Antibody mutations against a DUF1508 domain-containing protein from Sporomusaceae

The site on this target poses a problem of mixed chemistry. Tyrosines, a valine, a proline and a methionine offer greasy surface, but arginines run between them and a pair of glutamates sits at one edge. A binder has to bury the first group while answering charges of both signs. The binder here is an antibody Fv, with a heavy and a light chain. All poses and all effects on binding described below come from computation, not from laboratory tests.

Target: MWELFDGDGFEEVYLTSGEWDVSTGKHRLKIRIVADRNNKHYYSISANHNERAPMQVSRRGYQSAEQALEQAVREIKLQYK

Starting antibody: VH: QVQLVQSGAEVKKPGSSVKVSCKASGGSISIEPISWVRQAPGQGLEWMGWIIPLFREKNYAQKFQGRVIITADESSNTAYMELNSLKSEDTAVYYCAKPPDDDDSDVSYTLVQQFGIWGQGTMVTVSS VL: DIVLTQTPLSLPVSLGDQASISCRSSQSLEDEFFPNFLHWYLQKPGQSPKLLIYKTSNRYSGVPDRFSGSGSGTDFTLKISRVEAEDLGVYFCSQYNYNFLITFGAGTKLELK

The two are predicted to dock like this:
Amino acid sequence: MWELFDGDGFEEVYLTSGEWDVSTGKHRLKIRIVADRNNKHYYSISANHNERAPMQVSRRGYQSAEQALEQAVREIKLQYK
Amino acid sequence: QVQLVQSGAEVKKPGSSVKVSCKASGGSISIEPISWVRQAPGQGLEWMGWIIPLFREKNYAQKFQGRVIITADESSNTAYMELNSLKSEDTAVYYCAKPPDDDDSDVSYTLVQQFGIWGQGTMVTVSS
Amino acid sequence: DIVLTQTPLSLPVSLGDQASISCRSSQSLEDEFFPNFLHWYLQKPGQSPKLLIYKTSNRYSGVPDRFSGSGSGTDFTLKISRVEAEDLGVYFCSQYNYNFLITFGAGTKLELK
Repeated sequence: MWELFDGDGFEEVYLTSGEWDVSTGKHRLKIRIVADRNNKHYYSISANHNERAPMQVSRRGYQSAEQALEQAVREIKLQYK
Repeated sequence: QVQLVQSGAEVKKPGSSVKVSCKASGGSISIEPISWVRQAPGQGLEWMGWIIPLFREKNYAQKFQGRVIITADESSNTAYMELNSLKSEDTAVYYCAKPPDDDDSDVSYTLVQQFGIWGQGTMVTVSS
Repeated sequence: DIVLTQTPLSLPVSLGDQASISCRSSQSLEDEFFPNFLHWYLQKPGQSPKLLIYKTSNRYSGVPDRFSGSGSGTDFTLKISRVEAEDLGVYFCSQYNYNFLITFGAGTKLELK
């Protein structure tokens, strides 16, 4: 599937594997999960009205979208309540 | 240690475009923001925009919205800044910059946008 | 946008002096819900800027302890306890705000009298 993007003409290719809108009372947040060609999953956390300026991103790839999401939720519980 | 190496100086005519490259070595540019900052001769620093390649999240300073295009090629570990409709006022040194690498085993990276790593700069001269 | 106003714009010193540079933001950089960060850079002639202080008061790796940063709200200060020749150049503050993104102060030139 990823090999369809091999060759000239494709510079930026990724798969969005999840988006979550989360309210914590004081915060309205968006979690975004993306996958790379190696099926590693990464998360970002942003305020939901400006998803293009994330406050936090994962430093490592996770084996699944669920694992990336689980970590993102853990970060929110620690830092954004 | 990550290094950012930029393409060479350019002389351009008004109305044309320039595309400056910023190649990283010693680390990936996929998950961290890469910013472009310019400095006209004798002037201060002016942030132009960033890209976070893995998340395809791009932001441009309003002054450059519509004229600047920031892209990245993850396979070559290179970011690009293209500035269109050049004017003499666009004569400046253009820098790419990114947050410093962290050897810690942190599971996440808080985006603080401190520029610990800078390219060497690319002089772009716009003259008739 | 958040405007950062640096004072003074030029700071003549003798080596060994204390030096103090102010950065004032047009809006408070303290926000309970969203990150706001202030940083300091030094640019020597002919060089790229170098990070000195991040998040108000944290010295970046390799920065001597004669440099310190402080402040909150709208008022931030960079201090040099004993100016050395290698400290001469232009100092910039910068901020990152989730809504207004990134801006720089106009710079403060630290130069010999």

Residues are numbered sequentially along each chain shown. In the starting model, heavy Leu54 and Phe55 cover target Val34 and Tyr42, heavy Glu57 pairs with target Arg32, and the third heavy loop runs along target Met55 to Arg59. Light Glu32 pairs with target Lys26. Each mutant below is compared with the parent, meaning the best design so far.

1. The first mutant carries heavy D104P and T110I. In the parent, Asp104 has no steady contact, and Thr110 only comes near target Met55, Gln56 and Gln79. The mutant is a better predicted binder, so both mutations carry forward. Ile110 now packs against Gln56, while Pro104 still touches nothing steadily. The greasier side chain at 110 may help, but the pair is not separated.

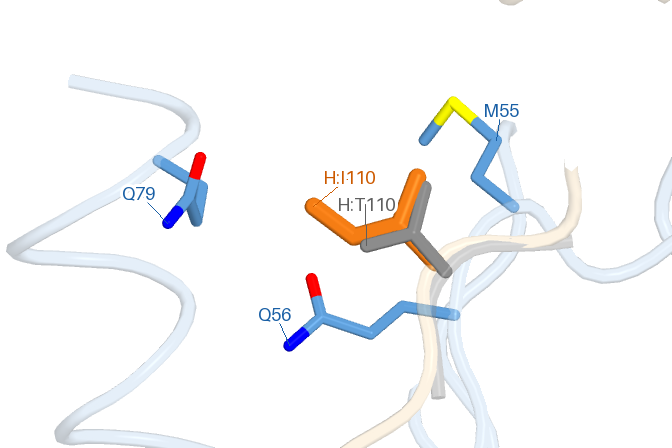
Heavy T110I near target Met55, Gln56 and Gln79, with the old side chain in gray, the new one in orange and the target in blue. These views use one predicted model apiece and draw its polar contacts as dashes; only those that persist from model to model count as bonds in the text.

2. Heavy S108H and L111F come next. Ser108 hydrogen-bonds to target Gln56 and packs on Gln56 and Glu75; Leu111 packs on Pro54 and Met55 and pairs with Met55 through its backbone. By the score this mutant is inferior, and the parent stays. His108 moves to Val57 and Arg59, and Phe111 loses its backbone pairing and steady packing. The larger side chains probably fit poorly here.

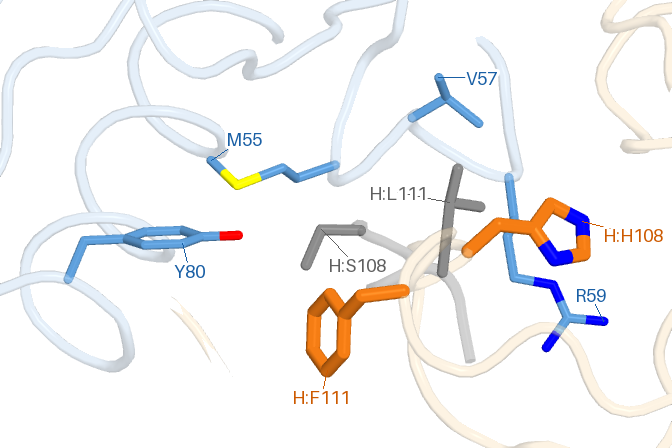
Heavy S108H and L111F near target Met55, Val57, Arg59 and Tyr80, with the old binder laid onto the new pose.

3. This mutant has heavy L54I and D106E. Leu54 packs on target Tyr14, Val34 and Tyr42, and Asp106 forms a salt bridge and a backbone hydrogen bond with Arg60. The combination is predicted to be neutral, so the parent is kept. Ile54 holds both tyrosines but not Val34, and Glu106 merely lies near Arg59 and Arg60. Isoleucine is about as large and greasy as leucine, which may be why little changes.

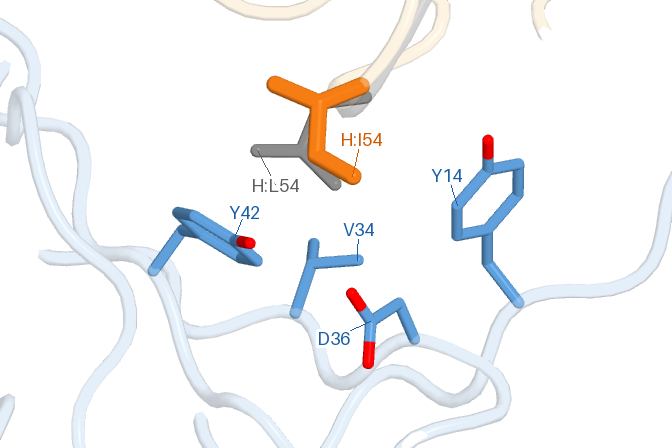
Heavy L54I near target Tyr14, Val34, Asp36 and Tyr42.

4. Heavy E57Q and L111R are made together. Glu57 forms a salt bridge with target Arg32 and packs on Arg52 and Pro54; Leu111 has the Pro54 and Met55 contacts described above. The mutant is a poorer predicted binder and is dropped. Gln57 has no steady contact, and Arg111 only skirts Pro54 and Met55. A likely reason is charge: glutamine cannot pair with Arg32, and arginine suits a greasy patch badly.

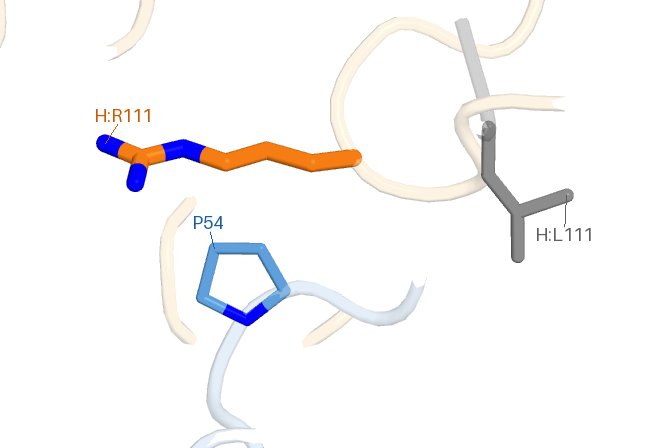
Heavy L111R near target Pro54, with the old binder laid onto the new pose.

5. Three heavy mutations follow: I31V, P53D and Y109F. Ile31 lies loosely near target Tyr42, Val57, Ser58 and Arg59, and Pro53 near Tyr14. Tyr109 pairs with Val57 through its backbone and packs on Val57 and Arg59. Together they are predicted to make no real difference, and the parent remains. Val31 packs on Tyr42, Asp53 sits close to the like-charged Glu12, and Phe109 keeps every contact of Tyr109, so the tyrosine hydroxyl seems dispensable.

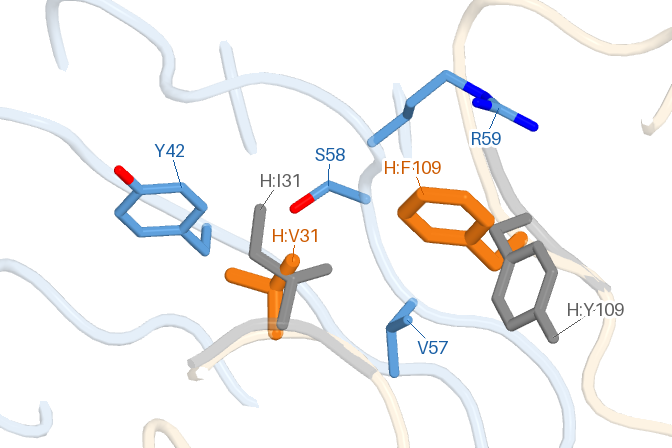
Heavy Y109F and I31V near target Tyr42, Val57, Ser58 and Arg59.

6. Heavy L54Q, F55H and R56A change three neighbors at once. Leu54 packs as in mutant 3. Phe55 packs on target Val34, Tyr42, Tyr43, Ser44 and Val57, with a backbone hydrogen bond to Arg32, while Arg56 lies close to Arg32, a like charge. The mutant is predicted to be strongly deleterious, and the parent stands. Its pose is too uncertain to read new contacts from. Replacing two greasy side chains with polar ones plausibly contributes.

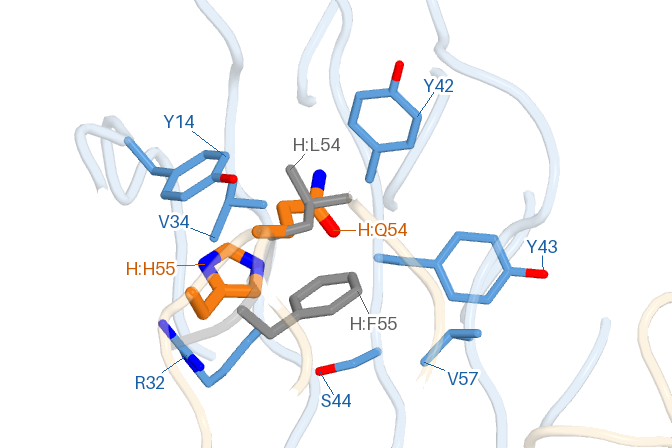
Heavy F55H and L54Q laid onto the earlier pose, near target Tyr14, Arg32, Val34, Tyr42, Tyr43, Ser44 and Val57.

7. Here the heavy mutations are S30N, P53H and V107E. Ser30 and Pro53 only approach target Tyr14; Val107 makes backbone hydrogen bonds with Tyr43 and Arg59. This mutant is superior by the score and becomes the parent, with all three mutations. Asn30 hydrogen-bonds to Tyr14, and His53 to Glu12. Glu107 keeps the backbone bonds and adds a salt bridge with Arg60, a hydrogen bond to Tyr62 and packing on Gln71. The new polar and charged partners probably help, though their shares are unknown.

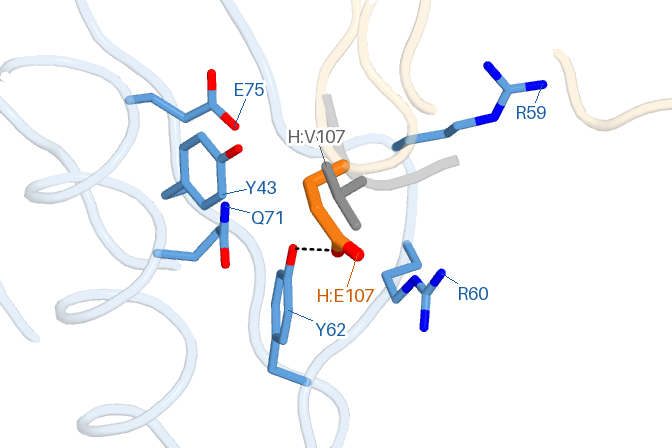
Heavy V107E near target Tyr43, Arg59, Arg60, Tyr62, Gln71 and Glu75.

8. Heavy S108G is paired with light N99D. Ser108 now hydrogen-bonds to target Tyr43 and Gln56, and light Asn99 lies near His49 and Asn50. The score puts this mutant below the parent, which is retained. Gly108 pairs with Arg59 through its backbone, light Asp99 finds no steady partner, and heavy Glu107 loses its salt bridge with Arg60. Glycine has no side chain to replace serine's hydrogen bonds, a likely part of the loss.

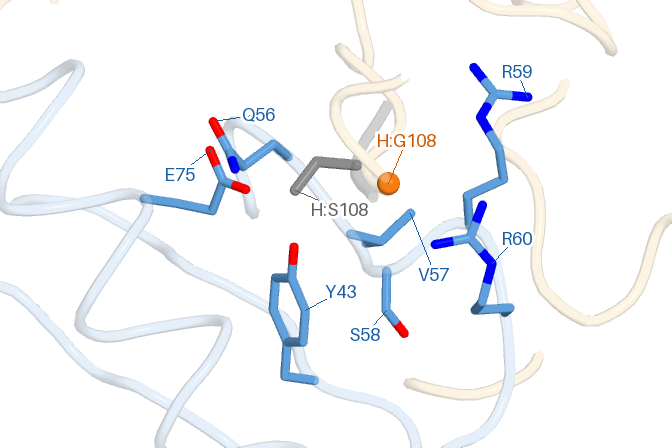
Heavy S108G near target Tyr43, Gln56, Val57, Ser58, Arg59, Arg60 and Glu75.

9. This mutant combines heavy D103W and E107Y with light N99Q. Asp103 forms a salt bridge with target Arg59, Glu107 has the contacts gained in mutant 7, and light Asn99 is loosely placed. The set is predicted to be deleterious, so none is kept. Trp103 only nears Arg59, and light Gln99 has no steady contact. Tyr107 keeps Arg59 and Gln71 but loses Tyr43, Arg60 and Tyr62. Neither new heavy side chain carries the negative charge that arginine favors.

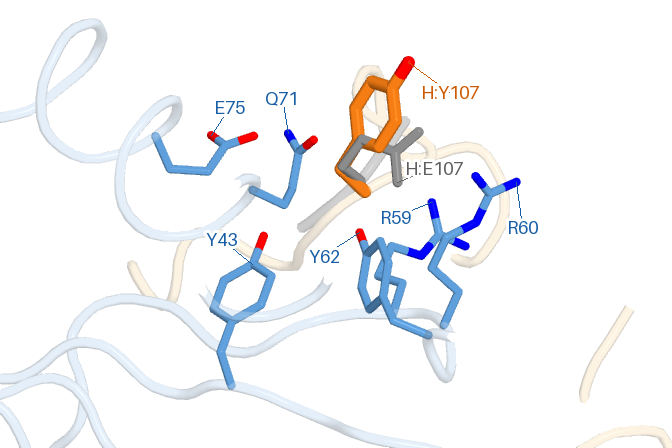
Heavy E107Y near target Tyr43, Arg59, Arg60, Tyr62, Gln71 and Glu75.

10. Heavy I31L and I52Y are tested together. Ile31 packs on target Tyr42 and Val57, and Ile52 on Pro54. The result is a poorer predicted binder, and the parent holds. Leu31 only grazes Tyr42, and Tyr52 packs on Val57 instead of Pro54. Nearby, heavy Leu54 loses Tyr14. The bulk of tyrosine may disturb this tight group.

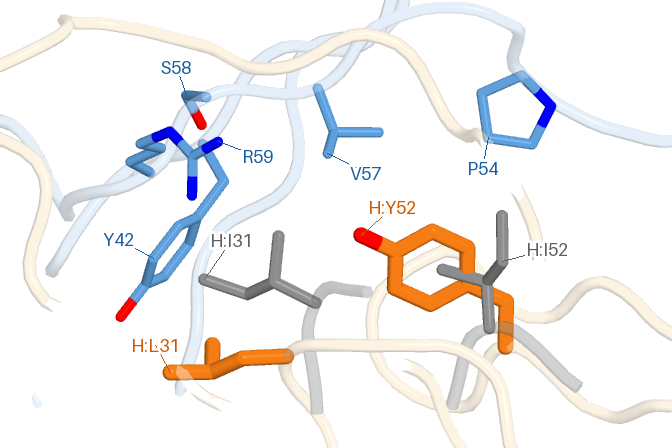
Heavy I31L and I52Y near target Tyr42, Pro54, Val57, Ser58 and Arg59.

11. Heavy S108T joins light E32L and F34I. Ser108 bonds to target Tyr43 and Gln56, light Glu32 forms a salt bridge with Lys26, and light Phe34 packs on His27, Ala47, His49 and Met55. The mutant ranks as inferior by the score and is set aside. Thr108 turns to Gln71 and Glu75, light Leu32 touches nothing steadily, and light Ile34 keeps only Ala47 and Met55. Leucine cannot answer the charge of Lys26, one plausible cost among three mutations.

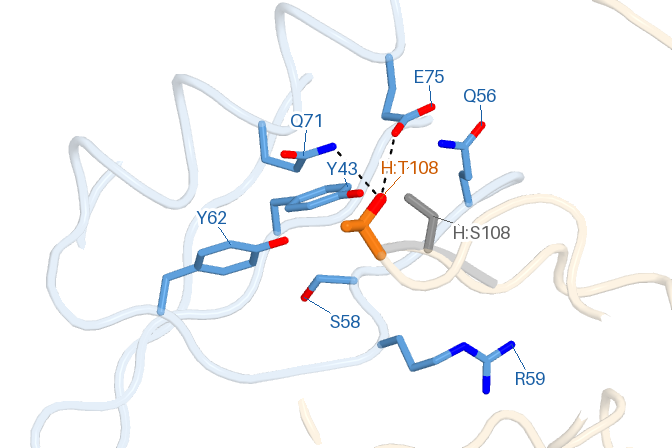
Heavy S108T near target Tyr43, Gln56, Ser58, Arg59, Tyr62, Gln71 and Glu75.

12. Heavy F55I, D106Y and S108I form the next mutant. Phe55 packs widely, from target Arg32 to Val57; Asp106 hovers near Arg59 and Arg60; Ser108 bonds to Tyr43 and Gln56. It is predicted to be a far poorer binder, and the parent stays. Ile55 keeps only the backbone hydrogen bond to Arg32, Tyr106 has no steady contact, and Ile108 packs on Glu75. Isoleucine's side chain cannot hydrogen-bond as serine's does, which may explain part of the drop.

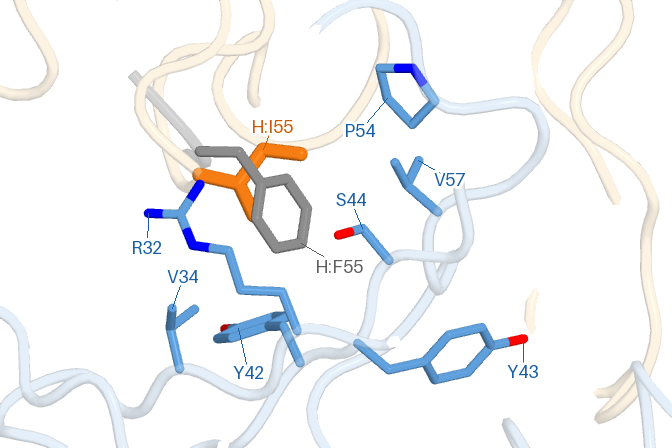
Heavy F55I near target Arg32, Val34, Tyr42, Tyr43, Ser44, Pro54 and Val57.

13. Heavy F55L, D101W and I110M are combined. Phe55 is placed as before, Asp101 lies near target Arg59, and Ile110 packs on Gln56. The mutant is predicted to be neutral, and the parent is unchanged. Leu55 keeps the backbone bond to Arg32 and packs on Tyr42 and Val57, Met110 still packs on Gln56, and Trp101 has no steady contact. Leucine's greasy side chain apparently covers enough here without an aromatic ring.

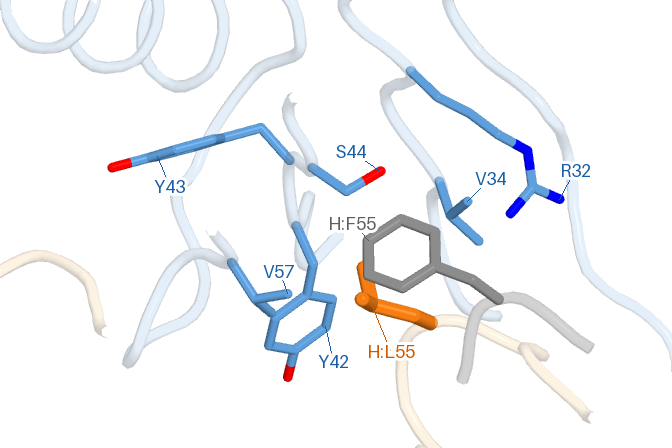
Heavy F55L near target Arg32, Val34, Tyr42, Tyr43, Ser44 and Val57.

14. Heavy R56T comes with light Y96I. Arg56 now forms a salt bridge with target Glu12 and packs on Tyr14; light Tyr96 sits loosely near Ala53 and Pro54. The pair is predicted to be severely deleterious and is rejected. Neither new residue has a steady contact, and heavy Lys58 and Asn59 lose their hydrogen bonds to Arg52. Uncharged threonine cannot pair with Glu12, a likely but unisolated cause.

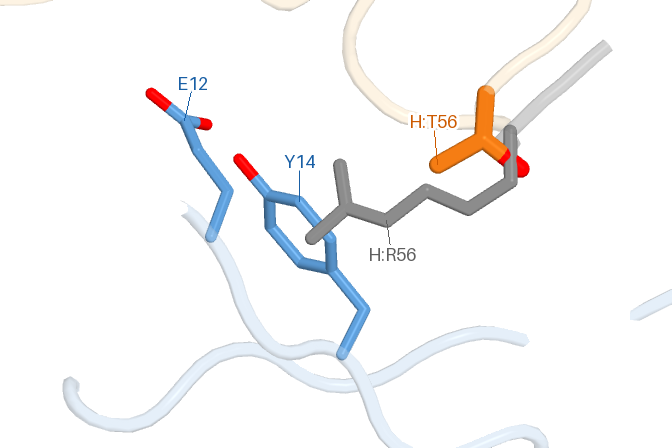
Heavy R56T near target Glu12 and Tyr14.

15. The heavy mutations are K58T, D106K and V112T. Lys58 has a backbone hydrogen bond to target Arg52, Asp106 is loosely near Arg59 and Arg60, and Val112 touches nothing steadily. This is a better predicted binder, and all three mutations enter the parent. Lys106 gains a backbone hydrogen bond to Arg59, and heavy Asp101 a salt bridge with it; Thr58 and Thr112 have no steady contact. These contacts explain the gain only in part, since lysine is no charge match for arginine.

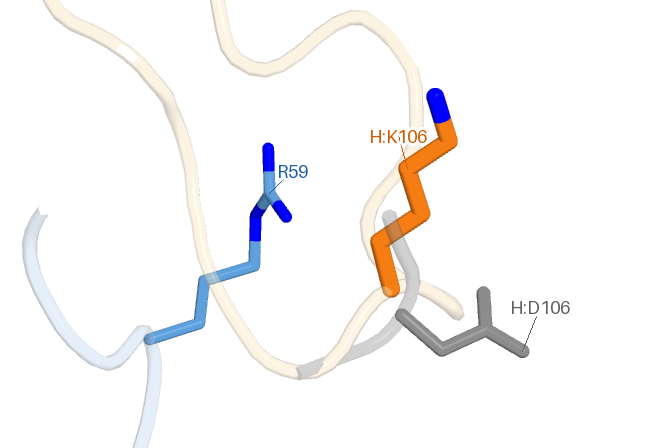
Heavy D106K near target Arg59.

16. Heavy I52L and L111M are both greasy-for-greasy swaps. Ile52 packs on target Met55; Leu111 packs on Met55 and pairs with its backbone. The mutant is predicted to be beneficial, and both mutations are kept. Leu52 and Met111 repeat the old contacts, while heavy Asp102 gains a salt bridge with Arg59. That extra charge pairing may help, but the direct contacts do not account for the gain.

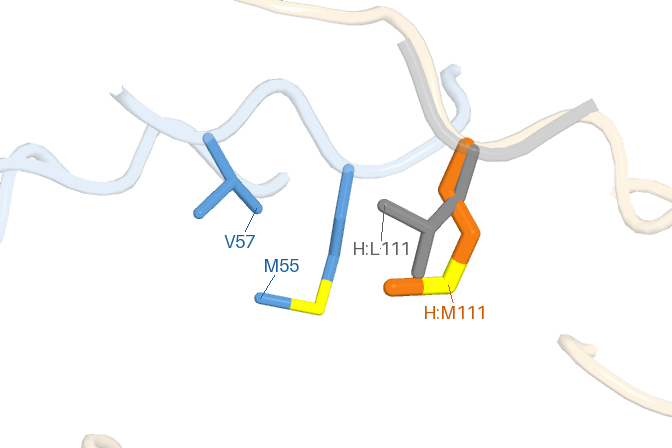
Heavy L111M near target Met55 and Val57.

17. Heavy D102E is made with light Y96R. Asp102 forms the salt bridge with target Arg59, and light Tyr96 lies near Pro54. The mutant is inferior by the score, so the parent stands. Neither Glu102 nor light Arg96 has a steady contact, and heavy Tyr109 no longer packs on Arg59. Since the charge at 102 is unchanged, the longer side chain may simply place it less well.

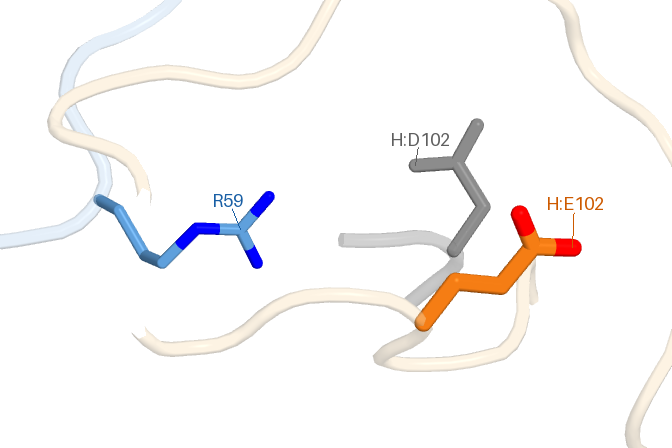
Heavy D102E near target Arg59.

The best design overall is therefore mutant 16, predicted to be a far better binder than the starting antibody. All its changes are in the heavy chain.

Final antibody: VH: QVQLVQSGAEVKKPGSSVKVSCKASGGSINIEPISWVRQAPGQGLEWMGWILHLFRETNYAQKFQGRVIITADESSNTAYMELNSLKSEDTAVYYCAKPPDDDPSKESYIMTQQFGIWGQGTMVTVSS VL: DIVLTQTPLSLPVSLGDQASISCRSSQSLEDEFFPNFLHWYLQKPGQSPKLLIYKTSNRYSGVPDRFSGSGSGTDFTLKISRVEAEDLGVYFCSQYNYNFLITFGAGTKLELK

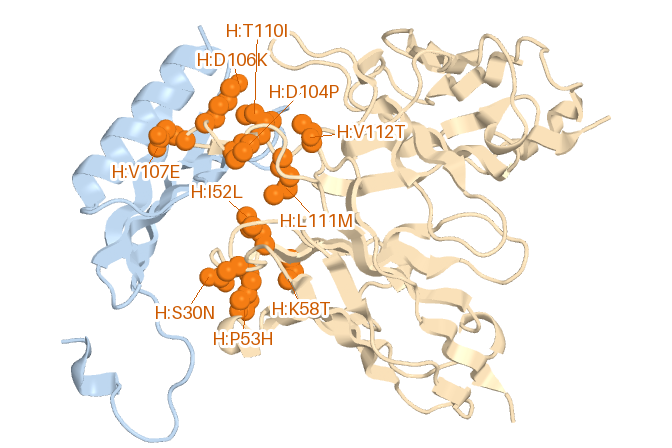
The whole final complex, with the target in pale blue, the binder in pale orange and the changed side chains as orange spheres.

What this target wants from a binder

The predictions favor a greasy center in the heavy chain. Position 54 accepts leucine or isoleucine, and 55 phenylalanine or leucine, against target Val34 and Tyr42; polar replacements at both coincide with a large predicted loss. Positions 52 and 111 do well with medium-sized greasy side chains facing Met55, whereas Tyr52, Phe111 and Arg111 occur only in poorer mutants.

Around that center, charge should be matched. Arg56 suits target Glu12, and both mutants that remove it fall far behind, though always with other changes. Glu57 suits Arg32. Acids at 101 to 103 and at 107 suit Arg59 and Arg60, although losing Asp101 alongside other mutations is once neutral. His53 and Asn30 offer polar partners to Glu12 and Tyr14.

Serine looks best kept at 108: histidine, glycine, threonine and isoleucine all appear in poorer mutants, never alone. Position 106 is more forgiving, and Phe109 seems as good as Tyr109. In the light chain, changes at 32, 34, 96 and 99 appear only in poorer mutants, so the safer course is to leave them. What to avoid is bulk in the tight strand-facing loop, polar groups over the greasy center, and the loss of a charge that already has its partner.